Designing a Minibinder Against an HTH asnC-type Domain-Containing Protein

The most distinctive feature of this target site is a leucine held out on a loop, a greasy side chain with a glycine directly after it. The target is an HTH asnC-type domain-containing protein, and the binder is a minibinder of 92 residues built from helices.

Target sequence: MNIELDSIDLKILELLRQDSRLSHKEIGQAVHRTGQAVGARIAQLMDAGIIKNYTVAIKYEHKQFIQLFMNDQQAFIEVERLVKQYEQVDECFKVLGNACYMIVSHFDPPQLNEFIEQLSQWCRYSVETVMREIETR

Starting design: SKEEEKIAQKLSKKNKKEARKQFKSFVKTGSVLEMVQFILNSEEKNHKRIFYFLKMLLKKNKKKLKKTKRGKEFYQKFKDQQNSIYGLIFDQ

The predicted pose of the binder on its target:
């Protein structure tokens, strides 16, 4: 990130993170600014990419964290192509660590087996299946 | 390997000097992340050259690195994470 966030920016982000349906006026009341001033700050945060997008959190029946391990350029190419073909892949990160990629996904078991079969042509993998989510907020 | 050394030698004298300076910093901090950031902040044509040059320095200095806590840490992280490092810097 290449902008400095002041305390008002941080509070706006906190409020939106808890409830993104809050109006600029409602946020303004909490931070002692006009709705117009809040709107300008939010636009700046979006332009800087600090606010990535607005979306919804969906609770799926199934969730996985999948680590991928490979050591050649063809594998990197094919894995990135493959993950784009499955809508059940929610996120895919290139990571610095023992693994090369971290996938967050919501496959049901038969679909997971198909996905893993396709991945195994290119890389080794480790599947962490979520059994229960621990609430932290 | 001989191919890796050939690529490393394409790095200019100026860039070799800077990479050696930065290698000392990575060893002092024990930070592979610092190394990856240095490579990615360079010109794309030099990513492979810098990586293989630093890998060569690592091999040459293996015993010396293991003498300090931070040096040993850097060496081990580099070895353990080199596949992910490769993926990050050779991305197309």
């Amino acid at each position: 990130m290449n902008i400095e966030l002041d305390s008002i920016d941080l509070k706006i982000l906190e409020l939106l993170r808890q409830d993104s349906r809050l109006s600029h006026k409602e946020i303004g009341q909490a931070v002692h600014r006009t709705g117009q001033a809040v709107g300008a700050r939010i636009a700046q945060l979006m332009d800087a990419g600090i606010i990535k997008n607005y979306t919804v959190a969906i609770k799926y029946e199934h969730k996985q964290f999948i680590q991928l391990f490979m050591n050649d350029q063809q594998a990197f190419i094919e894995v990135e192509r493959l993950v784009k073909q499955y809508e059940q892949v929610d996120e895919c990160f290139k990571v610095l660590g023992n693994a090369c990629y971290m996938i967050v996904s919501h496959f049901d078991p038969p679909q997971l087996n198909e996905f893993i079969e396709q991945l195994s042509q290119w890389c080794r993998y480790s599947v962490e299946t979520v059994m229960r989510e621990i609430e932290t907020r | 390997s001989k191919e890796e050394e050939k690529i490393a030698q394409k790095l200019s004298k100026k860039n070799k000097k800077e990479a050696r300076k930065q290698f000392k910093s990575f060893v002092k901090t024990g930070s592979v992340l610092e190394m990856v950031q240095f490579i990615l902040n360079s010109e794309e044509k030099n990513h492979k050259r810098i990586f293989y040059f630093l890998k060569m320095l690592l091999k040459k200095n293996k015993k010396k690195l293991k003498k300090t806590k931070r040096g040993k840490e850097f060496y081990q992280k580099f070895k353990d994470q080199q596949n992910s490092i490769y993926g990050l810097i050779f991305d197309q």

The leucine is Leu96 of the target. Around it lie Lys94, Val95, Gly97, Asn98, Ala99 and Cys100, with a second patch formed by Met70, Asn71, Asp72, Gln73 and Phe76. In the starting design, Leu33 and Val36 on the binder's helix 3 and Leu88 on its helix 5 all rest against Leu96. Helix 5 supplies most of the other contacts. Ser84 hydrogen-bonds through its side chain to the backbone of Gly97 and touches Cys100, the backbone of Gly87 hydrogen-bonds to Lys94, Tyr86 covers Phe76, and Asp91 forms a salt bridge with Lys94.

The structures and the outcomes below are all computed, scored at the predicted interface, and none has been measured. Each step applies one or more mutations to the reference, which is the best design so far.

1. The first step combines Q81L/L88V/D91P, all on helix 5 of the binder. The combination ranks far lower than the reference, which stays as it was. Before the change, Gln81 sits against Gly97, Leu88 covers Lys94 and Leu96, and Asp91 pairs with Lys94, although the target's Glu80 lies close by with the same charge as Asp91. Afterward the model no longer places the binder reliably, so no new contacts can be read. Losing the negative charge opposite Lys94 is a plausible cost, but the three mutations cannot be separated.

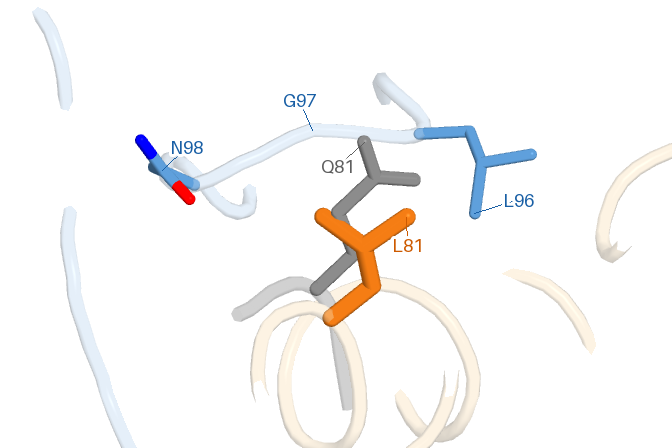
Close-up of Q81L beside Leu96, Gly97 and Asn98 of the target, with the old side chain in gray, the new one in orange and the target's residues in blue. The close-ups each come from a single predicted structure, whose polar contacts are dashed; the description keeps to bonds found in a majority of the models.

2. Next comes V32S/L88F/F90T, with position 32 on helix 3 and the other two on helix 5. Computed binding is essentially unchanged, and the reference stands. Ser32 now rests on Leu96, which Val32 only grazed. Phe88 keeps Lys94 and Leu96 and adds Val95, while Thr90 gives up the slight touch that Phe90 had on Gln73. Elsewhere, the side chain of Asn83 gains a hydrogen bond to the backbone of Met70. These gains bring no net benefit, and the contacts do not show why.

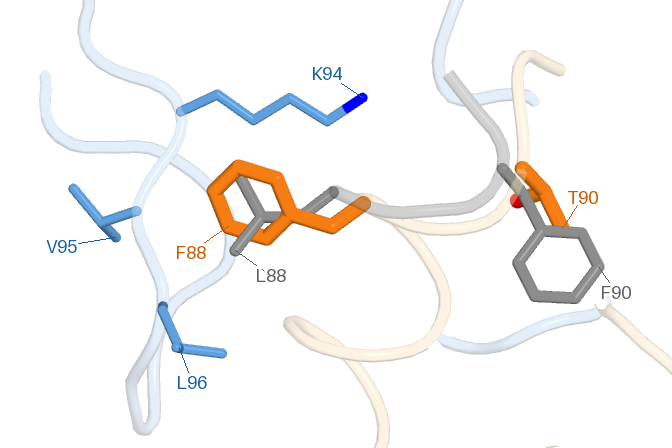
Close-up of L88F and F90T, with Lys94, Val95 and Leu96 of the target.

3. The single mutation I85M, on helix 5, leaves the ranking about level, so it is not carried forward. Ile85 has only marginal contact with Leu96, and Met85 has the same. Swapping one greasy side chain for another at the edge of the contact probably changes too little to matter.

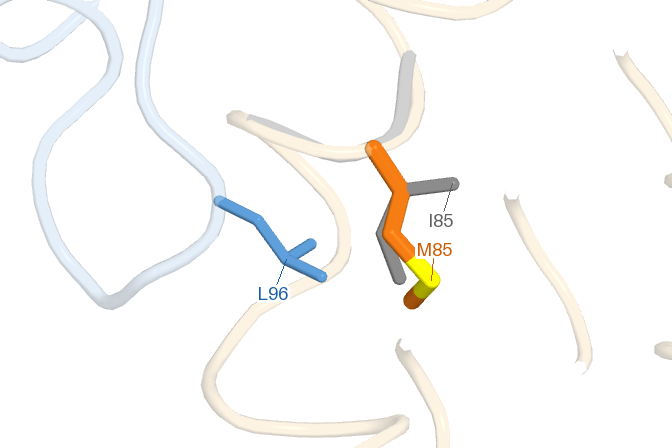
Close-up of I85M, with Leu96 of the target.

4. L33S/Q82L/L88I changes one residue on helix 3 and two on helix 5. It is strongly disfavored by the calculation, and the reference is kept. Leu33 and Leu88 both cover Leu96 in the reference, whereas Gln82 has no lasting contact with the target. With all three changed, the predicted placement is no longer dependable. Serine is small and polar, so it probably covers the greasy Leu96 less well than leucine does, but this step cannot isolate its share.

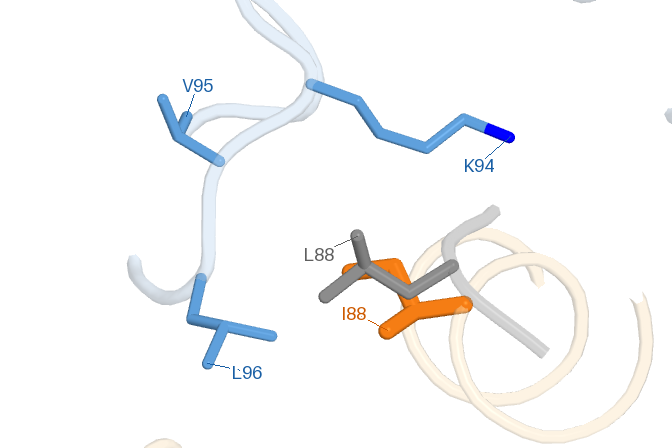
Close-up of L88I, with Lys94, Val95 and Leu96 of the target.

5. S84E acts alone, at the helix 5 position facing Gly97. Computed binding goes down sharply, and the mutation is dropped. Ser84 is small, bonds to the backbone of Gly97 and lies against Cys100. With glutamate there, the model loses its confident placement of the binder. The likely reason is size, since glutamate is much bulkier than serine in a spot that serine already fills.

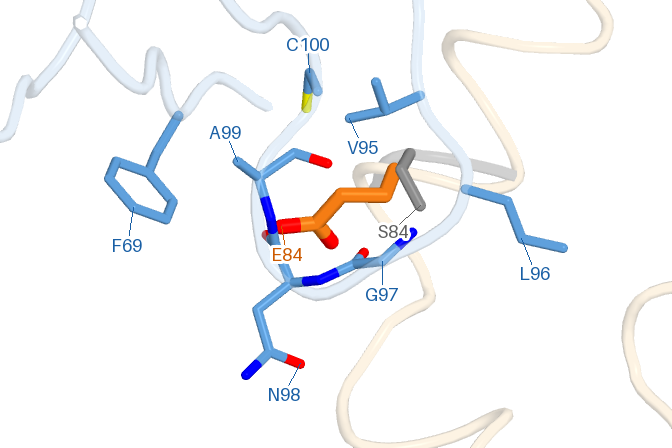
Close-up of S84E, laid onto the earlier design's pose, among Phe69, Val95, Leu96, Gly97, Asn98, Ala99 and Cys100 of the target.

6. F90L, near the end of helix 5, is favored by the calculation and becomes part of the reference. Phe90 merely brushes Gln73, whereas Leu90 rests on both Gln73 and Phe76. Ile85 also gains a firmer contact with Leu96. A smaller greasy side chain may simply fit this patch better than the larger aromatic ring.

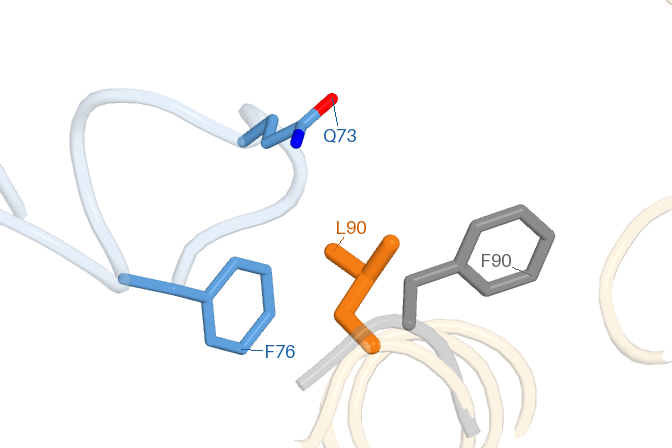
Close-up of F90L, with Gln73 and Phe76 of the target.

7. D80Q/N83Q/S84L changes three helix 5 residues that face the target. The result ranks far below the reference, which is retained. Asp80 lightly touches Gly97 and Asn98, Asn83 lies on Asn71, and Ser84 makes its hydrogen bond to the backbone of Gly97. None of these contacts can be traced with confidence in the variant. Leucine cannot make the hydrogen bond that serine's side chain makes, which may contribute, though the other two changes may matter as well.

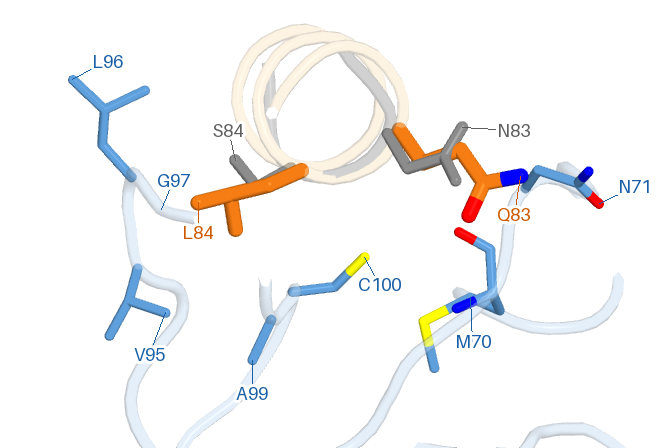
Close-up of S84L and N83Q, laid onto the earlier design's pose, with Met70, Asn71, Val95, Leu96, Gly97, Ala99 and Cys100 of the target.

8. L88F returns, this time alone and on a reference that carries Leu90. It ranks lower, and Leu88 stays. As in step 2, Phe88 covers Lys94, Val95 and Leu96, one residue more than leucine does. Meanwhile, Ile85 loses its contact with Leu96. The larger ring may crowd its neighbor, so that a contact gained at one position is paid for at another.

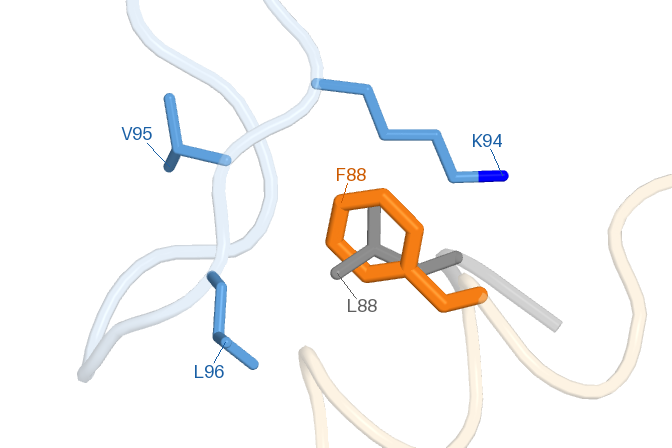
Close-up of L88F, with Lys94, Val95 and Leu96 of the target.

9. R20E reverses a charge on helix 2 of the binder. The ranking hardly moves, and Arg20 remains. Neither arginine nor glutamate has a lasting contact with the target, so the flat result is what one would expect from a position outside the interface.

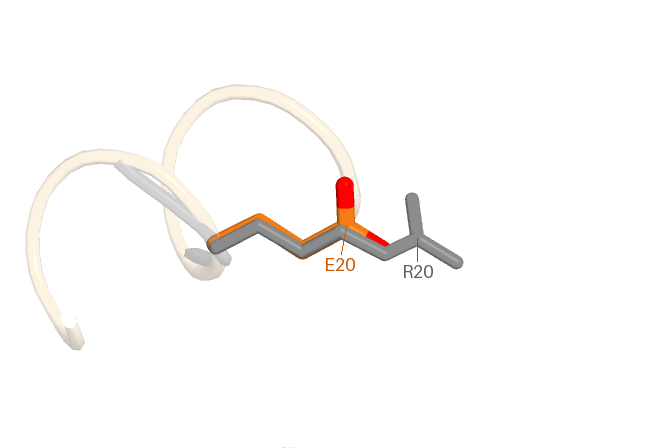
Close-up of R20E, where no target residue is close enough to be drawn.

10. V36G/S84K/L88Y/L90K changes helix 3 once and helix 5 three times. The calculation disfavors it heavily, and nothing is carried forward. The reference has Val36 and Leu88 on Leu96, Ser84 bonded to the backbone of Gly97, and Leu90 on Gln73 and Phe76. The variant has no trustworthy placement. Glycine has no side chain to cover Leu96, and lysine puts a charge where a greasy residue met Phe76. Either could hurt, but the step does not say which does.

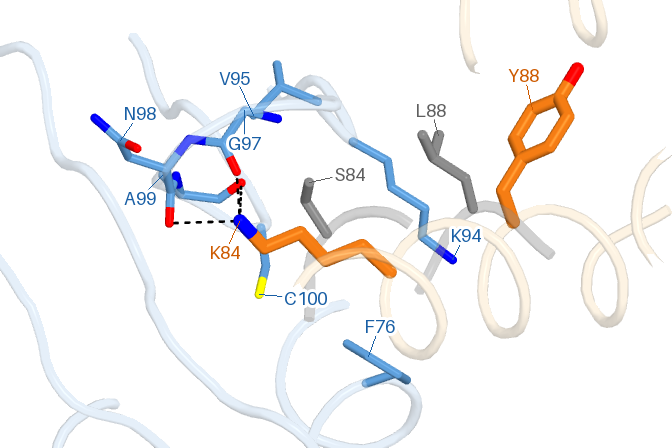
Close-up of S84K and L88Y, with Phe76, Lys94, Val95, Gly97, Asn98, Ala99 and Cys100 of the target.

11. A19L/M56E/Q81F spreads its mutations over helices 2, 4 and 5. Together they rank higher, and all three enter the reference. Positions 19 and 56 have no steady contact with the target before or after. At position 81, glutamine reached only Gly97, while phenylalanine covers Leu96, Gly97 and Asn98. The broad aromatic surface beside Leu96 is the likeliest source of the gain, although the step does not test it alone.

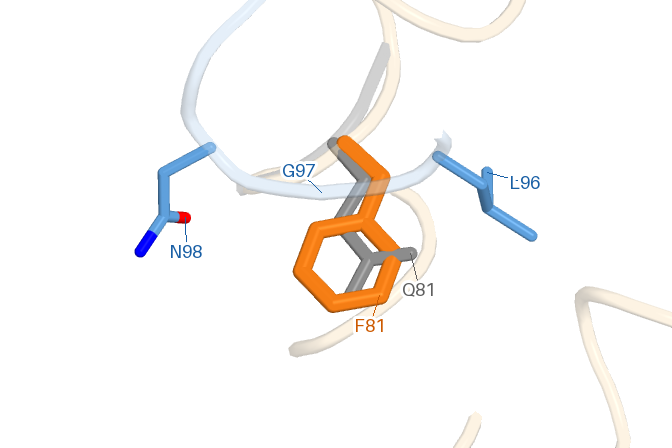
Close-up of Q81F, with Leu96, Gly97 and Asn98 of the target.

12. L33F/D80S/Y86E/L88V touches helix 3 once and helix 5 three times. Computed binding falls a long way, and the reference is unchanged. Here the model still shows the contacts. Phe33 keeps Leu96, Ser80 gains a hydrogen bond to Asn98, and Asn83 adds contact with Met70 and a side-chain hydrogen bond to its backbone. Against that, Glu86 no longer meets Phe76, Val88 only skims Val95, and Val32 loses Leu96. The new polar bonds apparently do not make up for the lost greasy contact, but no single mutation can be blamed.

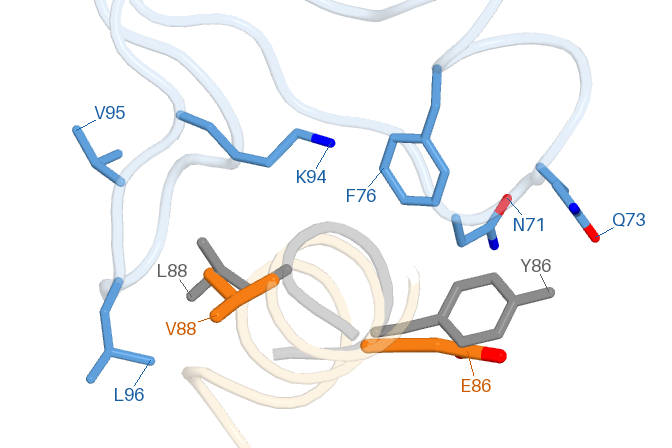
Close-up of L88V and Y86E, with Asn71, Gln73, Phe76, Lys94, Val95 and Leu96 of the target.

13. L90Y puts an aromatic ring back at position 90. It ranks lower than the reference, so Leu90 is kept. Tyr90 still rests on Gln73 but loses Phe76, which Leu90 covers. As with the original phenylalanine, the larger ring seems to suit this patch less well than leucine.

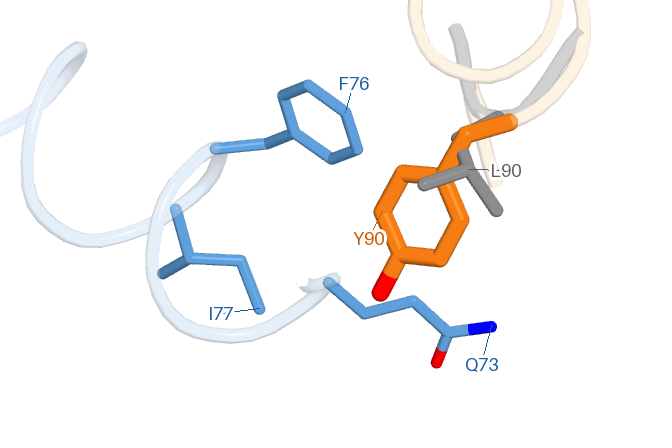
Close-up of L90Y, with Gln73, Phe76 and Ile77 of the target.

14. L33V/F81M/N83H/S84T alters one residue on helix 3 and three on helix 5. The outcome is a steep drop, and all four are set aside. In the reference, Leu33 and Phe81 both cover Leu96, Asn83 meets Asn71, and Ser84 bonds to the backbone of Gly97. The variant's placement is too uncertain to compare. Threonine keeps a hydroxyl but is bulkier than serine, which may count against it at a tight position, though three other changes accompany it.

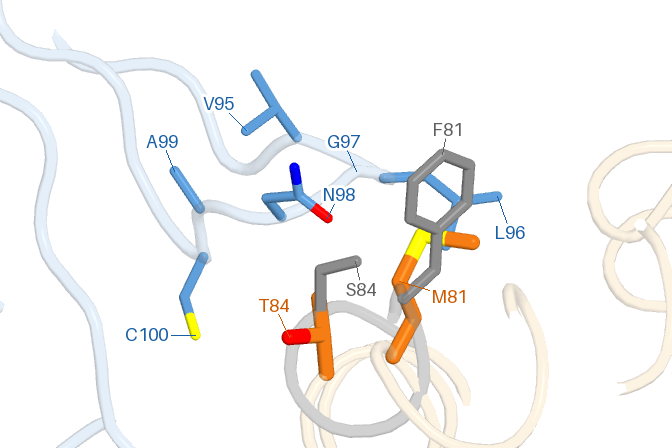
Close-up of S84T and F81M, with Val95, Leu96, Gly97, Asn98, Ala99 and Cys100 of the target.

15. S84M tests position 84 alone once more. The calculation strongly disfavors it, and Ser84 remains. Methionine is longer than serine and has no hydroxyl to bond with the backbone of Gly97, and the binder again loses its confident placement. Since glutamate alone gave the same result, excess size is a reasonable common explanation.

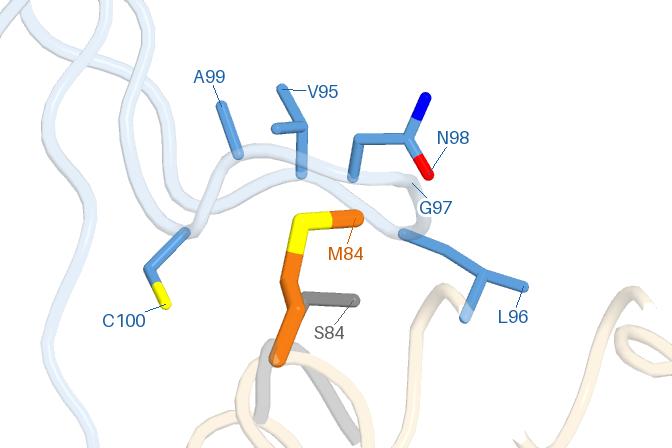
Close-up of S84M, laid onto the earlier design's pose, with Val95, Leu96, Gly97, Asn98, Ala99 and Cys100 of the target.

16. I85V removes a single carbon from a greasy side chain on helix 5. Even so, it ranks far lower, and the reference keeps Ile85. Isoleucine rests on Leu96, while the valine variant has no dependable placement. So large a fall from so small a change is not explained by the contacts.

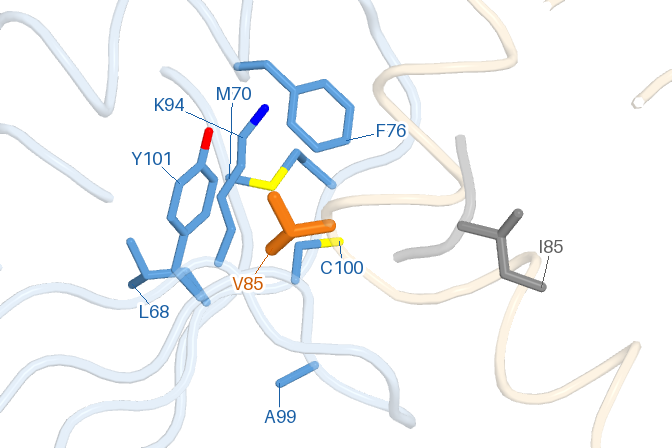
Close-up of I85V, laid onto the earlier design's pose, with Leu68, Met70, Phe76, Lys94, Ala99, Cys100 and Tyr101 of the target.

17. E44K/Q82L/N83F/I85V brings valine back at position 85 together with one change on helix 4 and two more on helix 5. This combination ranks higher and becomes the new reference. Lys44 and Leu82 have no steady contact with the target. Asn83 met only Asn71, whereas Phe83 spans Met70, Asn71, Asp72, Gln73 and Phe76. Val85 holds Leu96. Helix 3 also shifts its contacts: Ile39 and Leu40 now reach Leu96, Val32 moves from Leu96 to Gly97, and both Leu33 and Phe81 lose Leu96. The wide aromatic surface at position 83 probably helps most, but the step does not isolate it.

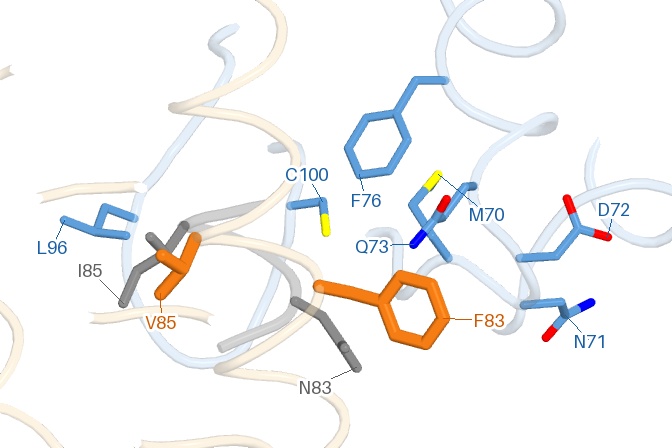
Close-up of N83F and I85V, with Met70, Asn71, Asp72, Gln73, Phe76, Leu96 and Cys100 of the target.

The best design overall is the one from step 17, which also carries the mutations kept at steps 6 and 11. It ranks far above the starting design, and its predicted interface is confident.

Final design: SKEEEKIAQKLSKKNKKELRKQFKSFVKTGSVLEMVQFILNSEKKNHKRIFYFLKELLKKNKKKLKKTKRGKEFYQKFKDFLFSVYGLILDQ

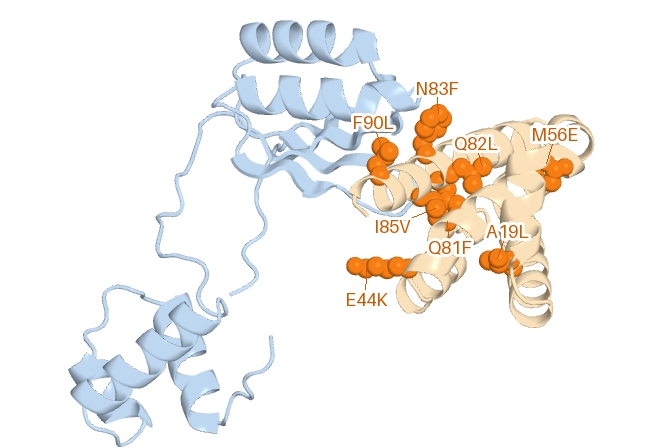
The whole final complex, with the target in pale blue, the binder in pale orange and the side chains that differ from the start shown as orange spheres.

What does this target want from a binder? The predictions favor a greasy cover over Leu96. In the final model, Val36, Ile39 and Leu40 on helix 3 provide it along with Val85 on helix 5. Position 85 depends on its surroundings, because valine fails there alone yet belongs to the best combination.

Position 84 asks for a small side chain that can hydrogen-bond to the backbone of Gly97. Serine does this, and every larger replacement tried ranks far lower, two of them as single mutations. Position 90 favors leucine, which ranks above both phenylalanine and tyrosine in direct comparisons.

Broad aromatic residues look useful at position 81, near Gly97, and at position 83, across the patch from Met70 to Phe76. Both arrived in company, so that advice is tentative. Tyr86 is worth keeping, since it contacts Gln73 and Phe76, and its only replacement, glutamate, came in a combination that fell sharply.

Leucine is the safest choice at position 88. Phenylalanine alone ranks lower there, and no other replacement appears in a combination that improves, although Leu88 is not among the main contacts of the final model. Acidic residues suit the edges: Asp91 pairs with Lys94, and in the final model Asp80 pairs with Arg124.

The things to avoid are bulk at position 84, an aromatic ring at position 90 and, more tentatively, polar or charged side chains where the binder covers Leu96 or Phe76.